# Reading an antibody interface with DctD

Our target was the response regulatory domain of DctD, the C4-dicarboxylate transport transcriptional regulatory protein of Rhizobium meliloti: SVFLIDDDRDLRKAMQQTLELAGFTVSSFASATEALAGLSADFAGIVISDIRMPGMDGLALFRKILALDPDLPMILVTGHGDIPMAVQAIQDGAYDFIAKPFAADRLVQSARRAE

Our starting binder was this antibody Fv: VH: EVQLVESGGGLVQPGGSLRLSCAASGFTFSYYAMNWVRQAPGKGLEWVGEIYDGGPSSTTHYAESVKGRFTISRDDSKNSLYLQMNSLKTEDTAVYYCARFDYYRRRDKSEIDYENPWGQGTTVTVSS VL: DIVMTQTPLSLSVTPGQPASISCKSSQSLVGSKAYRWLNWVLQKPGQSPQRLIYEVSKRDSGVPDRFSGSGSGTDFTLKISRVEAEDVGVYYCMQFLSFITFGQGTKLEIK

Modelled complex:
Amino acid sequence: SVFLIDDDRDLRKAMQQTLELAGFTVSSFASATEALAGLSADFAGIVISDIRMPGMDGLALFRKILALDPDLPMILVTGHGDIPMAVQAIQDGAYDFIAKPFAADRLVQSARRAE
Amino acid sequence: EVQLVESGGGLVQPGGSLRLSCAASGFTFSYYAMNWVRQAPGKGLEWVGEIYDGGPSSTTHYAESVKGRFTISRDDSKNSLYLQMNSLKTEDTAVYYCARFDYYRRRDKSEIDYENPWGQGTTVTVSS
Amino acid sequence: DIVMTQTPLSLSVTPGQPASISCKSSQSLVGSKAYRWLNWVLQKPGQSPQRLIYEVSKRDSGVPDRFSGSGSGTDFTLKISRVEAEDVGVYYCMQFLSFITFGQGTKLEIK
């Protein structure tokens, strides 16, 4: 099961379709706040989130998830210029990052290893 | 024992500047987001802003009422949180508290800390 | 921003009688089995604020069992089964799901 967060409707839909074709059950959200409000204490899946989002960004979401359940794998999707932030997040315990643009199989591979 | 101690408050004229400090002890400061909260005389609590742990993303967030005038920073080597207040207005008169609201758990579950400490506050008076 | 609305804003209670404070959020803070993003904070006269209840219903250490918190979704309640003189102060609900916002506060006084 996957929680997918991206404020870009088109990219969110494309990622959801890619993951569903690969056999994942996906819940998608336009904002970090909506995703956190829906997160159950016994959720045993993975979280995939864009970094740059209005309001709570993906790094802030990562910090909250780490505080609540450090075993919950988080994959960050990063824009071209955000590599230093992504590297820091990995050092702080994020599972993986994926730089845009990315091939569909890169997303699926990362999700498979995280599950 | 977990403690937060604010300092640096005082009397300042409108348009002036003041820098508040918050000294933290009893926990691994670098792991936590930190917050400033204020309380005007006779009024309720108002969140001022937060700063996440130090990383390349260096993220801060502010209440709209202080955005552009206040800057939150931290020095993890000194276990210290700071609030730089510029272009002060009379409505900024308040007791200022530092506080920790986030929980922390390491990825390997080696540390769980549910405390939400508040400092004792430091008073800022903005008056001509 | 998530807006927190408390009612009543002031409450005068005869000692030994119950008190109830309502807090309503503009967005859900709790789903089924979700993490709970709502705390209650008490500020006694002349003191700094202190957490009283965390995760909707969990009492902090040293908080008497006459205090209870409940609620889900957007509607939350703090109850004091028997108000005592030491309970005077201002009670705030506080959300930390999206940044931090406080309710307006409810001042509890002894009648």

The site took in helical residues, including Thr33, Leu36, Ala37, Arg63, Lys64, Ala67 and Leu68, and loops around Ala41, Met56 and Asp71. Target residues carry no prefix, while H: and L: mark the binder's heavy and light chains, each numbered sequentially rather than by an antibody scheme.

Every structure and outcome here came from computation, not from measurement. Each design was built on, and compared with, the best so far, which I'll call the incumbent. At the start, the binder had no reliable placement on the target.

## CDR-H2 and the light-chain loops

Basically, our first edit, H:Gly55Asn, pushed predicted binding nowhere. This CDR-H2 position gained a polar side chain, but neither version settled into a trustworthy pose, so there were no contacts to interpret.

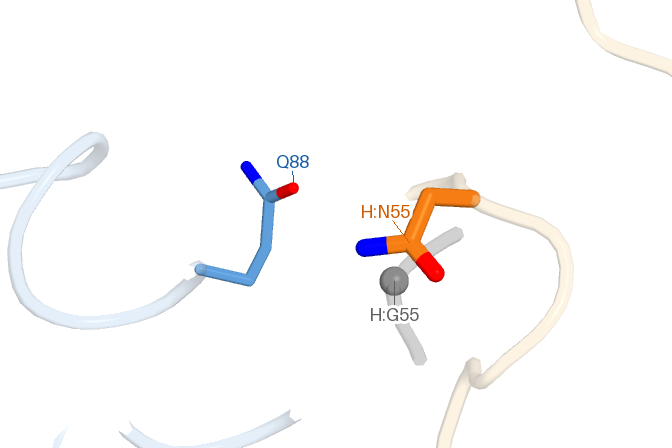
H:Gly55Asn is shown with Gln88, with the old side chain in gray, the new one in orange and target residues in blue. In every panel, a dashed line is a polar contact in that particular model; some don't hold up in repeat predictions, and the text doesn't count them.

The prediction for L:Ala34Gly read as affinity-enhancing, and this design became the incumbent. The binder now had a credible pose, in which the CDR-L1 glycine brushed Leu39, Ser40 and Ala41. Removing a methyl group may have given the backbone the room or flexibility to fit against that target loop.

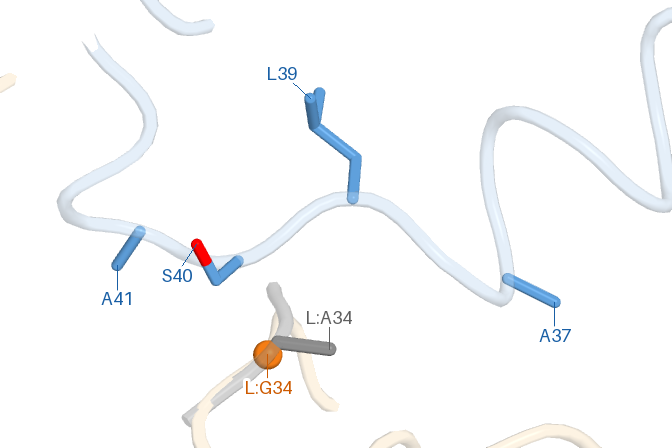
L:Ala34Gly is shown with Ala37, Leu39, Ser40 and Ala41.

With L:Lys33Arg in place, predicted binding fell sharply. The lysine had made a backbone-to-backbone hydrogen bond with Ala41; with arginine, the whole pose became uncertain. Both residues are positively charged, so the bulkier tip of arginine may have been the difficulty, though a backbone contact alone could not explain it.

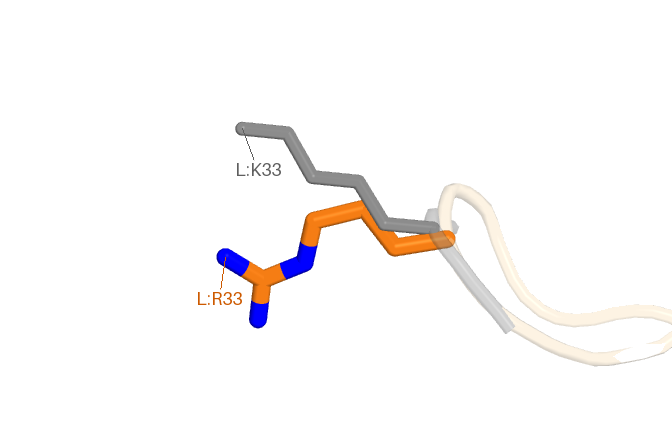
L:Lys33Arg is shown with the old binder laid onto the new pose and no target residue within drawing range.

Due to L:Ser98Gly, the modelled interaction was reinforced, giving us a new incumbent. The CDR-L3 serine had rested against Thr33 and hydrogen-bonded to it, whereas glycine only grazed Thr33, Met56 and Lys64. L:Gln27 picked up a hydrogen bond to Thr33, while L:Lys33 lost its bond to Ala41. Perhaps removing the serine left Thr33 to a better-placed partner.

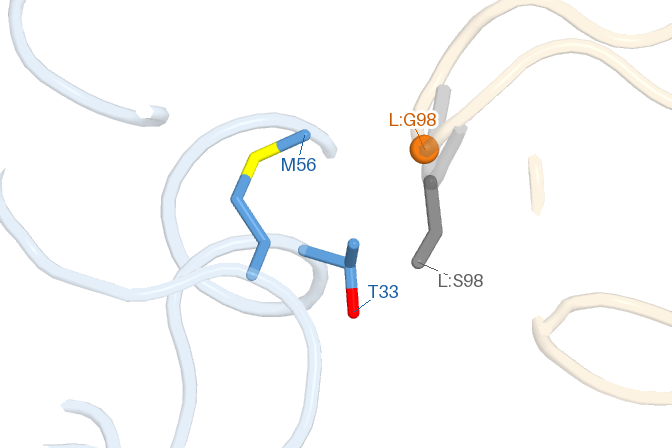
L:Ser98Gly is shown with Thr33 and Met56.

## The heavy-chain loops and CDR-L3

Together, H:Asp53Ser and H:Ser57Ile moved predicted binding essentially nowhere. In CDR-H2, position 53 went from skimming Arg63 to hydrogen-bonding with it through the binder's backbone, and position 57 exchanged a faint touch on Gln88 for packing against Met85. H:Tyr52 and H:Gly54 also gained contacts, yet the busier interface did not displace the incumbent.

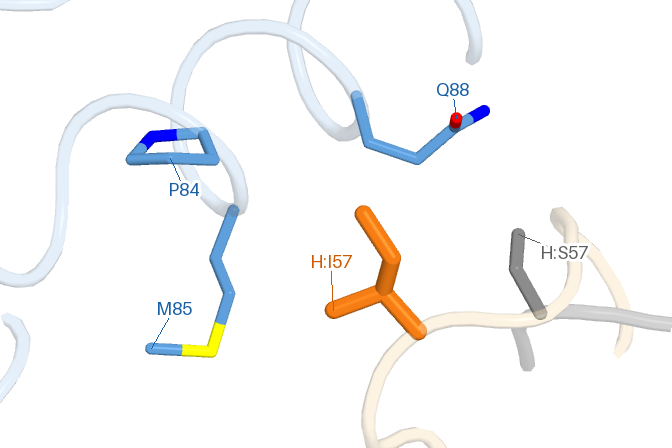
H:Ser57Ile is shown with Pro84, Met85 and Gln88, with the old binder laid onto the new pose.

The prediction for H:Tyr104Leu with L:Leu97Lys was strongly affinity-reducing. The CDR-H3 tyrosine had just reached Ala67, and the CDR-L3 leucine had nestled against Thr33, Leu36 and Ala37; afterward, no dependable pose remained. Putting a charge on that largely nonpolar patch was a plausible cause, but neither edit was tried alone.

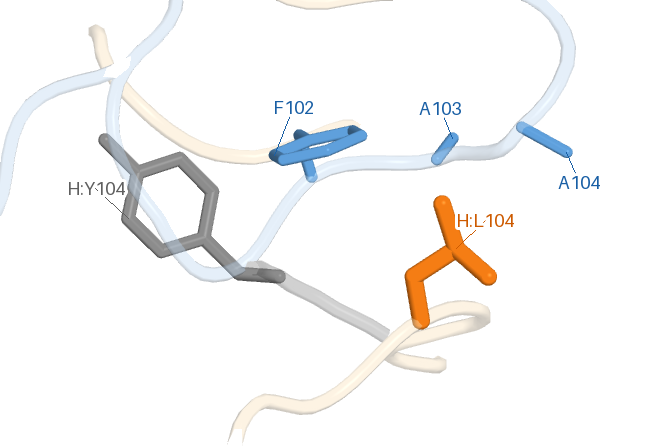
H:Tyr104Leu is shown with the target's Phe102, Ala103 and Ala104, with the old binder laid onto the new pose.

With H:Ser57Ile in place by itself, predicted binding rose, and the edit joined the incumbent. Serine had lightly touched Gln88, and isoleucine held no consistent target contact, so the contacts did not explain the gain. In the earlier pairing, H:Asp53Ser may have masked the benefit.

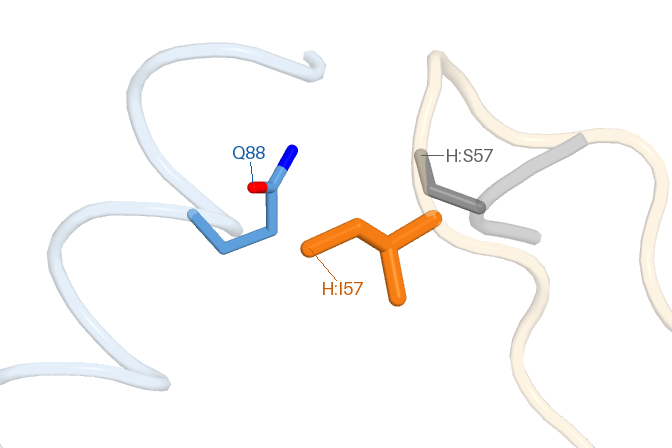
H:Ser57Ile is shown with Gln88.

## CDR-L1 across the target helices

After L:Trp37Phe, the modelled interaction was about as strong as before, and the incumbent stayed. Tryptophan had lain against Lys64 and Leu68, while the smaller ring reached only Leu68. The salt bridge from H:Asp102 to Lys64 disappeared, along with CDR-H3 contacts to Ala67. New packing, by H:Tyr104 on Leu68 and H:Arg107 on Pro70 and Asp71, may have compensated.

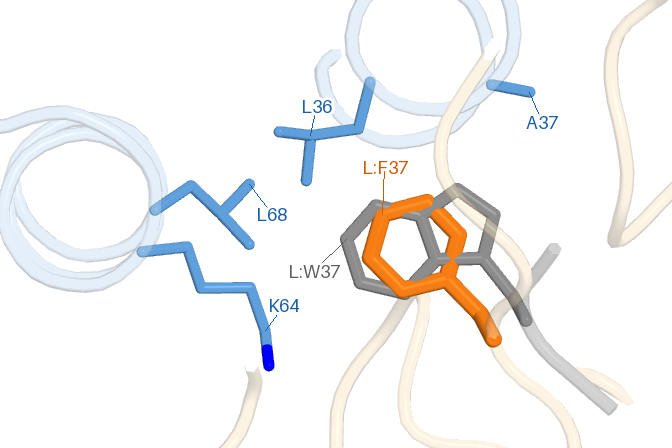
L:Trp37Phe is shown with Leu36, Ala37, Lys64 and Leu68.

Basically, L:Gln27Asn pushed predicted binding downward. Glutamine had packed against Thr33 and hydrogen-bonded to both its side chain and its backbone; asparagine kept no lasting contact. The pose shifted, bringing H:Tyr52 onto Leu59 and Ala60 and breaking the H:Asp102 salt bridge. The same amide on a stalk one carbon shorter apparently could not reach Thr33.

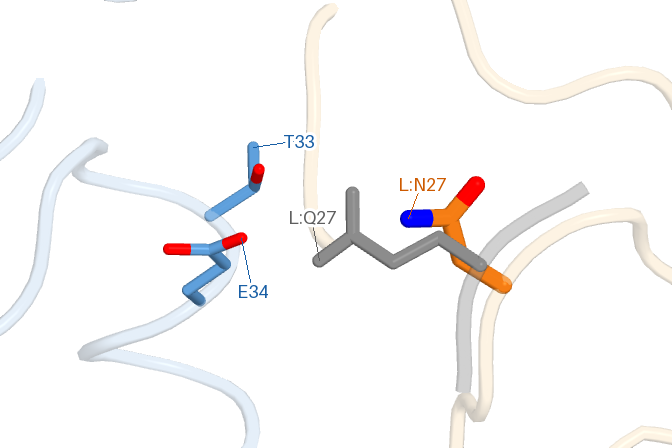
L:Gln27Asn is shown with Thr33 and Glu34.

The computed verdict on L:Trp37Met was affinity-reducing. Like phenylalanine, methionine kept Leu68 and let go of Lys64, and the H:Asp102 salt bridge went too, although H:Tyr104 gained contacts with Lys64. Since the phenylalanine design had tolerated losing that bridge, the difference may have lain in having a flat, rigid ring rather than a flexible chain.

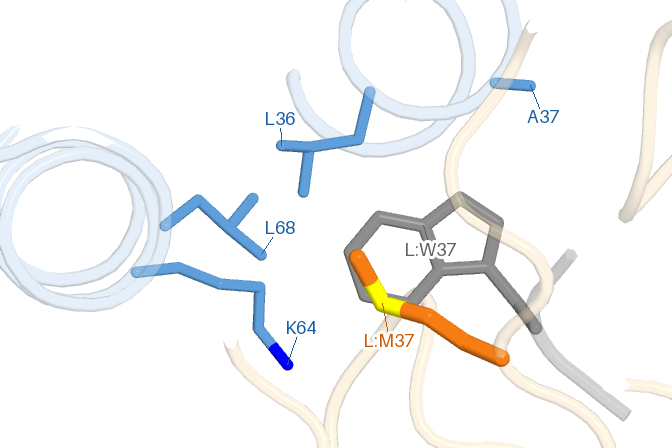
L:Trp37Met is shown with Leu36, Ala37, Lys64 and Leu68.

With L:Gly31Met in place, predicted binding fell. Methionine packed against Ala37, which glycine had only skimmed, and CDR-H2 gained contacts with Leu66, Ala67 and Asp92. However, CDR-H3 lost its salt bridge to Lys64 and its packing and backbone bond at Ala67. The added bulk seemed to buy a local contact at the expense of the wider fit.

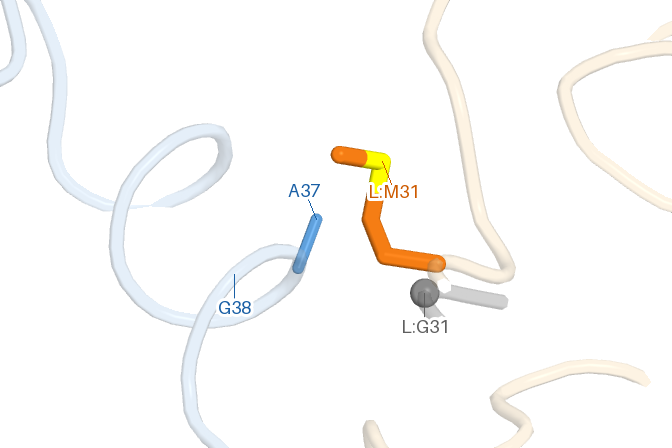
L:Gly31Met is shown with Ala37 and Gly38.

Due to L:Tyr35Leu, the modelled interaction was undermined. Tyrosine had spanned Leu39, Ala41 and Leu68; leucine retained the latter two but met Leu39 through a backbone hydrogen bond instead. H:Asp53 gained a salt bridge to Arg63, while H:Asp102 lost its own and H:His61 left Ala60. The broad ring probably linked the target's loop and helix more effectively.

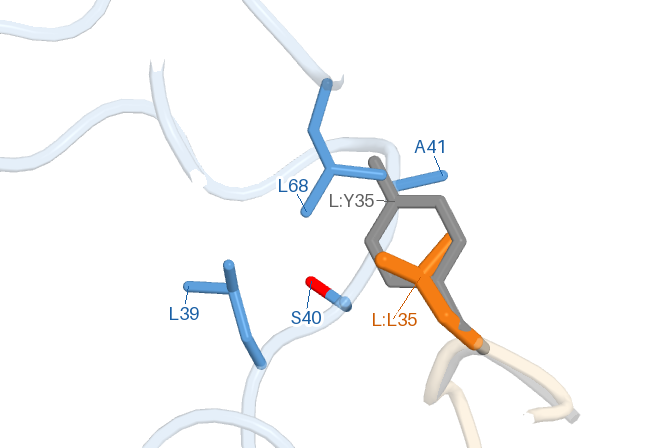
L:Tyr35Leu is shown with Leu39, Ser40, Ala41 and Leu68.

Together, L:Gly31Ser and L:Arg36Lys nudged predicted binding slightly upward, and both entered the incumbent. Serine brushed Ala37 as glycine had, and neither residue at position 36 engaged the target steadily. Farther away, H:Arg107 gained packing on Pro70 and a salt bridge to Asp71, while H:Thr59 lost Arg63 and H:Arg105 lost a hydrogen bond to Leu68. The new charge pair may have helped, but neither edit could be credited separately.

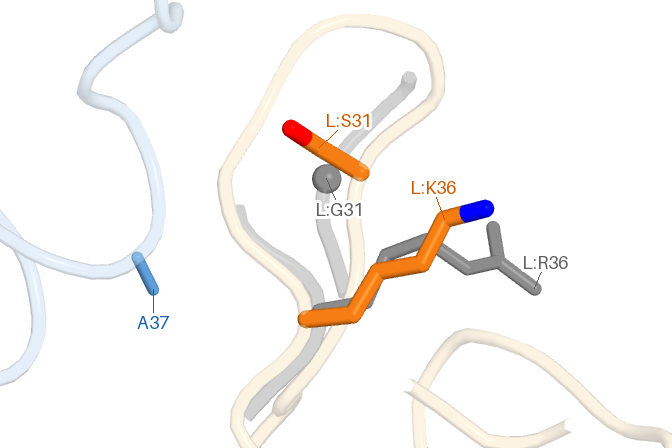
L:Gly31Ser and L:Arg36Lys are shown with Ala37.

## Around Arg63, Leu36 and Ala67

The prediction for H:Asp53Ser alone was affinity-neutral, so the aspartate stayed. Its marginal contact with Arg63 gave way to no persistent contact, and H:Arg107 lost its salt bridge to Asp71. Neither interaction appeared essential.

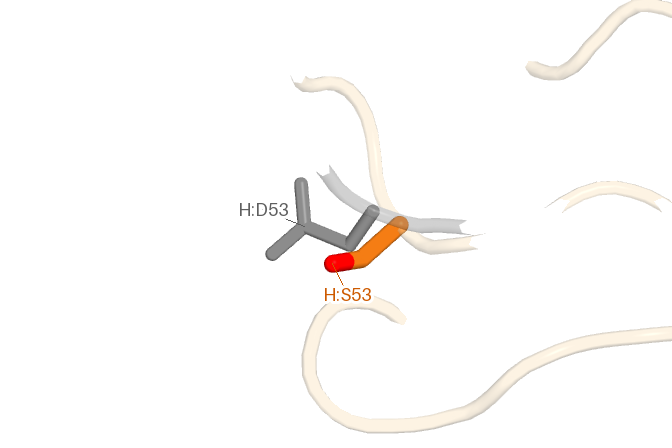
H:Asp53Ser is shown with no target residue within drawing range.

With H:Ile57Ser and L:Leu97Ile in place, predicted binding stayed level, and the incumbent held. In this background, both residues at heavy position 57 grazed Gln88, and both at light position 97 covered Thr33, Leu36 and Ala37. H:Asp53 gained a salt bridge to Arg63 as H:Arg107 released Pro70 and Asp71, possibly an even trade.

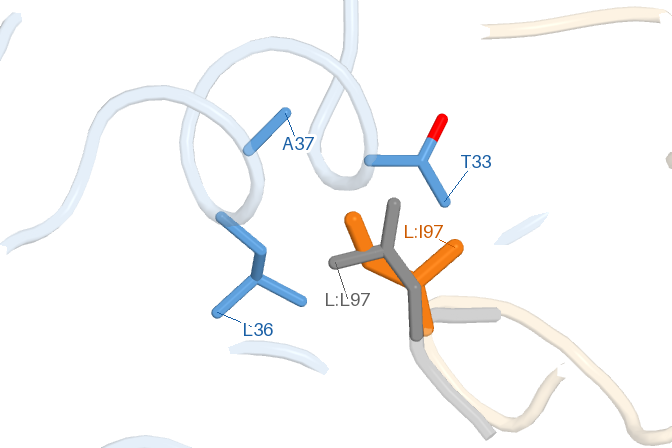
L:Leu97Ile is shown with Thr33, Leu36 and Ala37.

Under L:Leu97Ile alone, the modelled binding strength was undisturbed, and leucine was retained. Isoleucine covered the same patch, the same exchange of salt bridges followed, and L:Phe99 came off Met56. The patch apparently accepted either branched hydrocarbon. The resemblance to the previous design also suggested that H:Ile57 mattered less in this background.

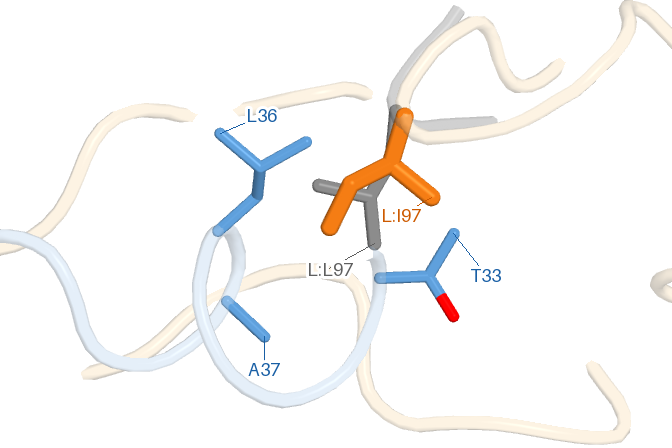
L:Leu97Ile is shown with Thr33, Leu36 and Ala37.

Basically, H:Tyr104Met with H:Arg105Tyr pushed predicted binding far downward. At position 104 in CDR-H3, packing on Ala67 dwindled to a light touch. The new tyrosine at 105 kept arginine's backbone bond to Ala67 and added packing on Ala67 and Leu68, while L:Phe99 lost Met56. Losing the ring at 104 or the charge at 105 might have been responsible, but the contacts hardly explained so large a drop.

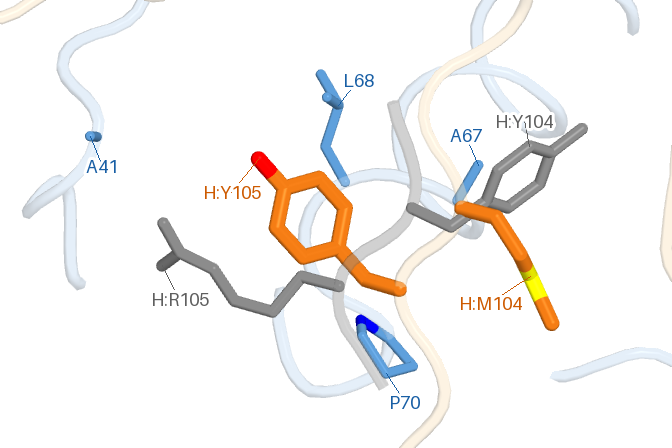
H:Arg105Tyr and H:Tyr104Met are shown with Ala41, Ala67, Leu68 and Pro70.

## The whole interface

The best design overall carried L:Ala34Gly, L:Ser98Gly, H:Ser57Ile, L:Gly31Ser and L:Arg36Lys. Its predicted binding ranked far above the start's, with moderate confidence in the modelled interface.

Its sequence was: VH: EVQLVESGGGLVQPGGSLRLSCAASGFTFSYYAMNWVRQAPGKGLEWVGEIYDGGPISTTHYAESVKGRFTISRDDSKNSLYLQMNSLKTEDTAVYYCARFDYYRRRDKSEIDYENPWGQGTTVTVSS VL: DIVMTQTPLSLSVTPGQPASISCKSSQSLVSSKGYKWLNWVLQKPGQSPQRLIYEVSKRDSGVPDRFSGSGSGTDFTLKISRVEAEDVGVYYCMQFLGFITFGQGTKLEIK

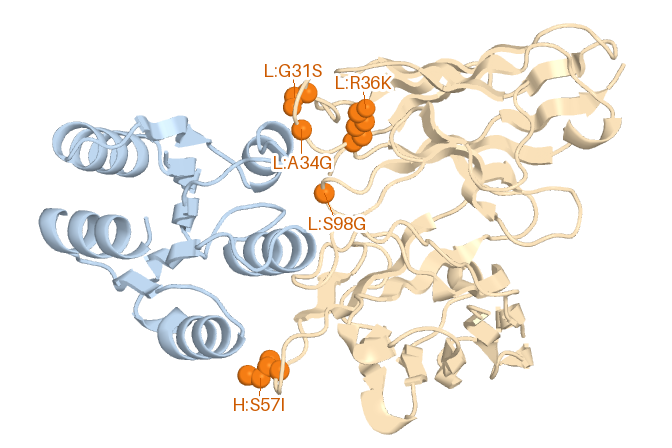
The whole final complex is shown with the target pale blue, the binder pale orange and side chains that differ from the start as orange spheres.

So what did this target want? In the light chain, the predictions favored the reach of L:Gln27 for hydrogen bonding to Thr33, a branched nonpolar residue at position 97, and aromatic rings at 35 and 37 around Leu68. Between these, they favored small residues: glycine at 34 and 98, and glycine or serine at 31. They also preferred L:Lys33, whose backbone bond to Ala41 was present again in the best design.

In the heavy chain, the favored model paired H:Asp102 with Lys64, laid H:Tyr103 and H:Tyr104 on Leu68 and Ala67, and bonded the backbone of H:Arg105 to Ala67. That salt bridge vanished in several poorer designs, but also in a neutral one, so it seemed useful rather than indispensable. CDR-H2 was more forgiving.

The predictions argued against shortening L:Gln27, removing the rings of L:Tyr35 or L:Trp37, and placing methionine at light position 31 or arginine at 33. On the weaker evidence of paired edits, they also discouraged putting a charge in place of L:Leu97 or replacing H:Tyr104 and H:Arg105.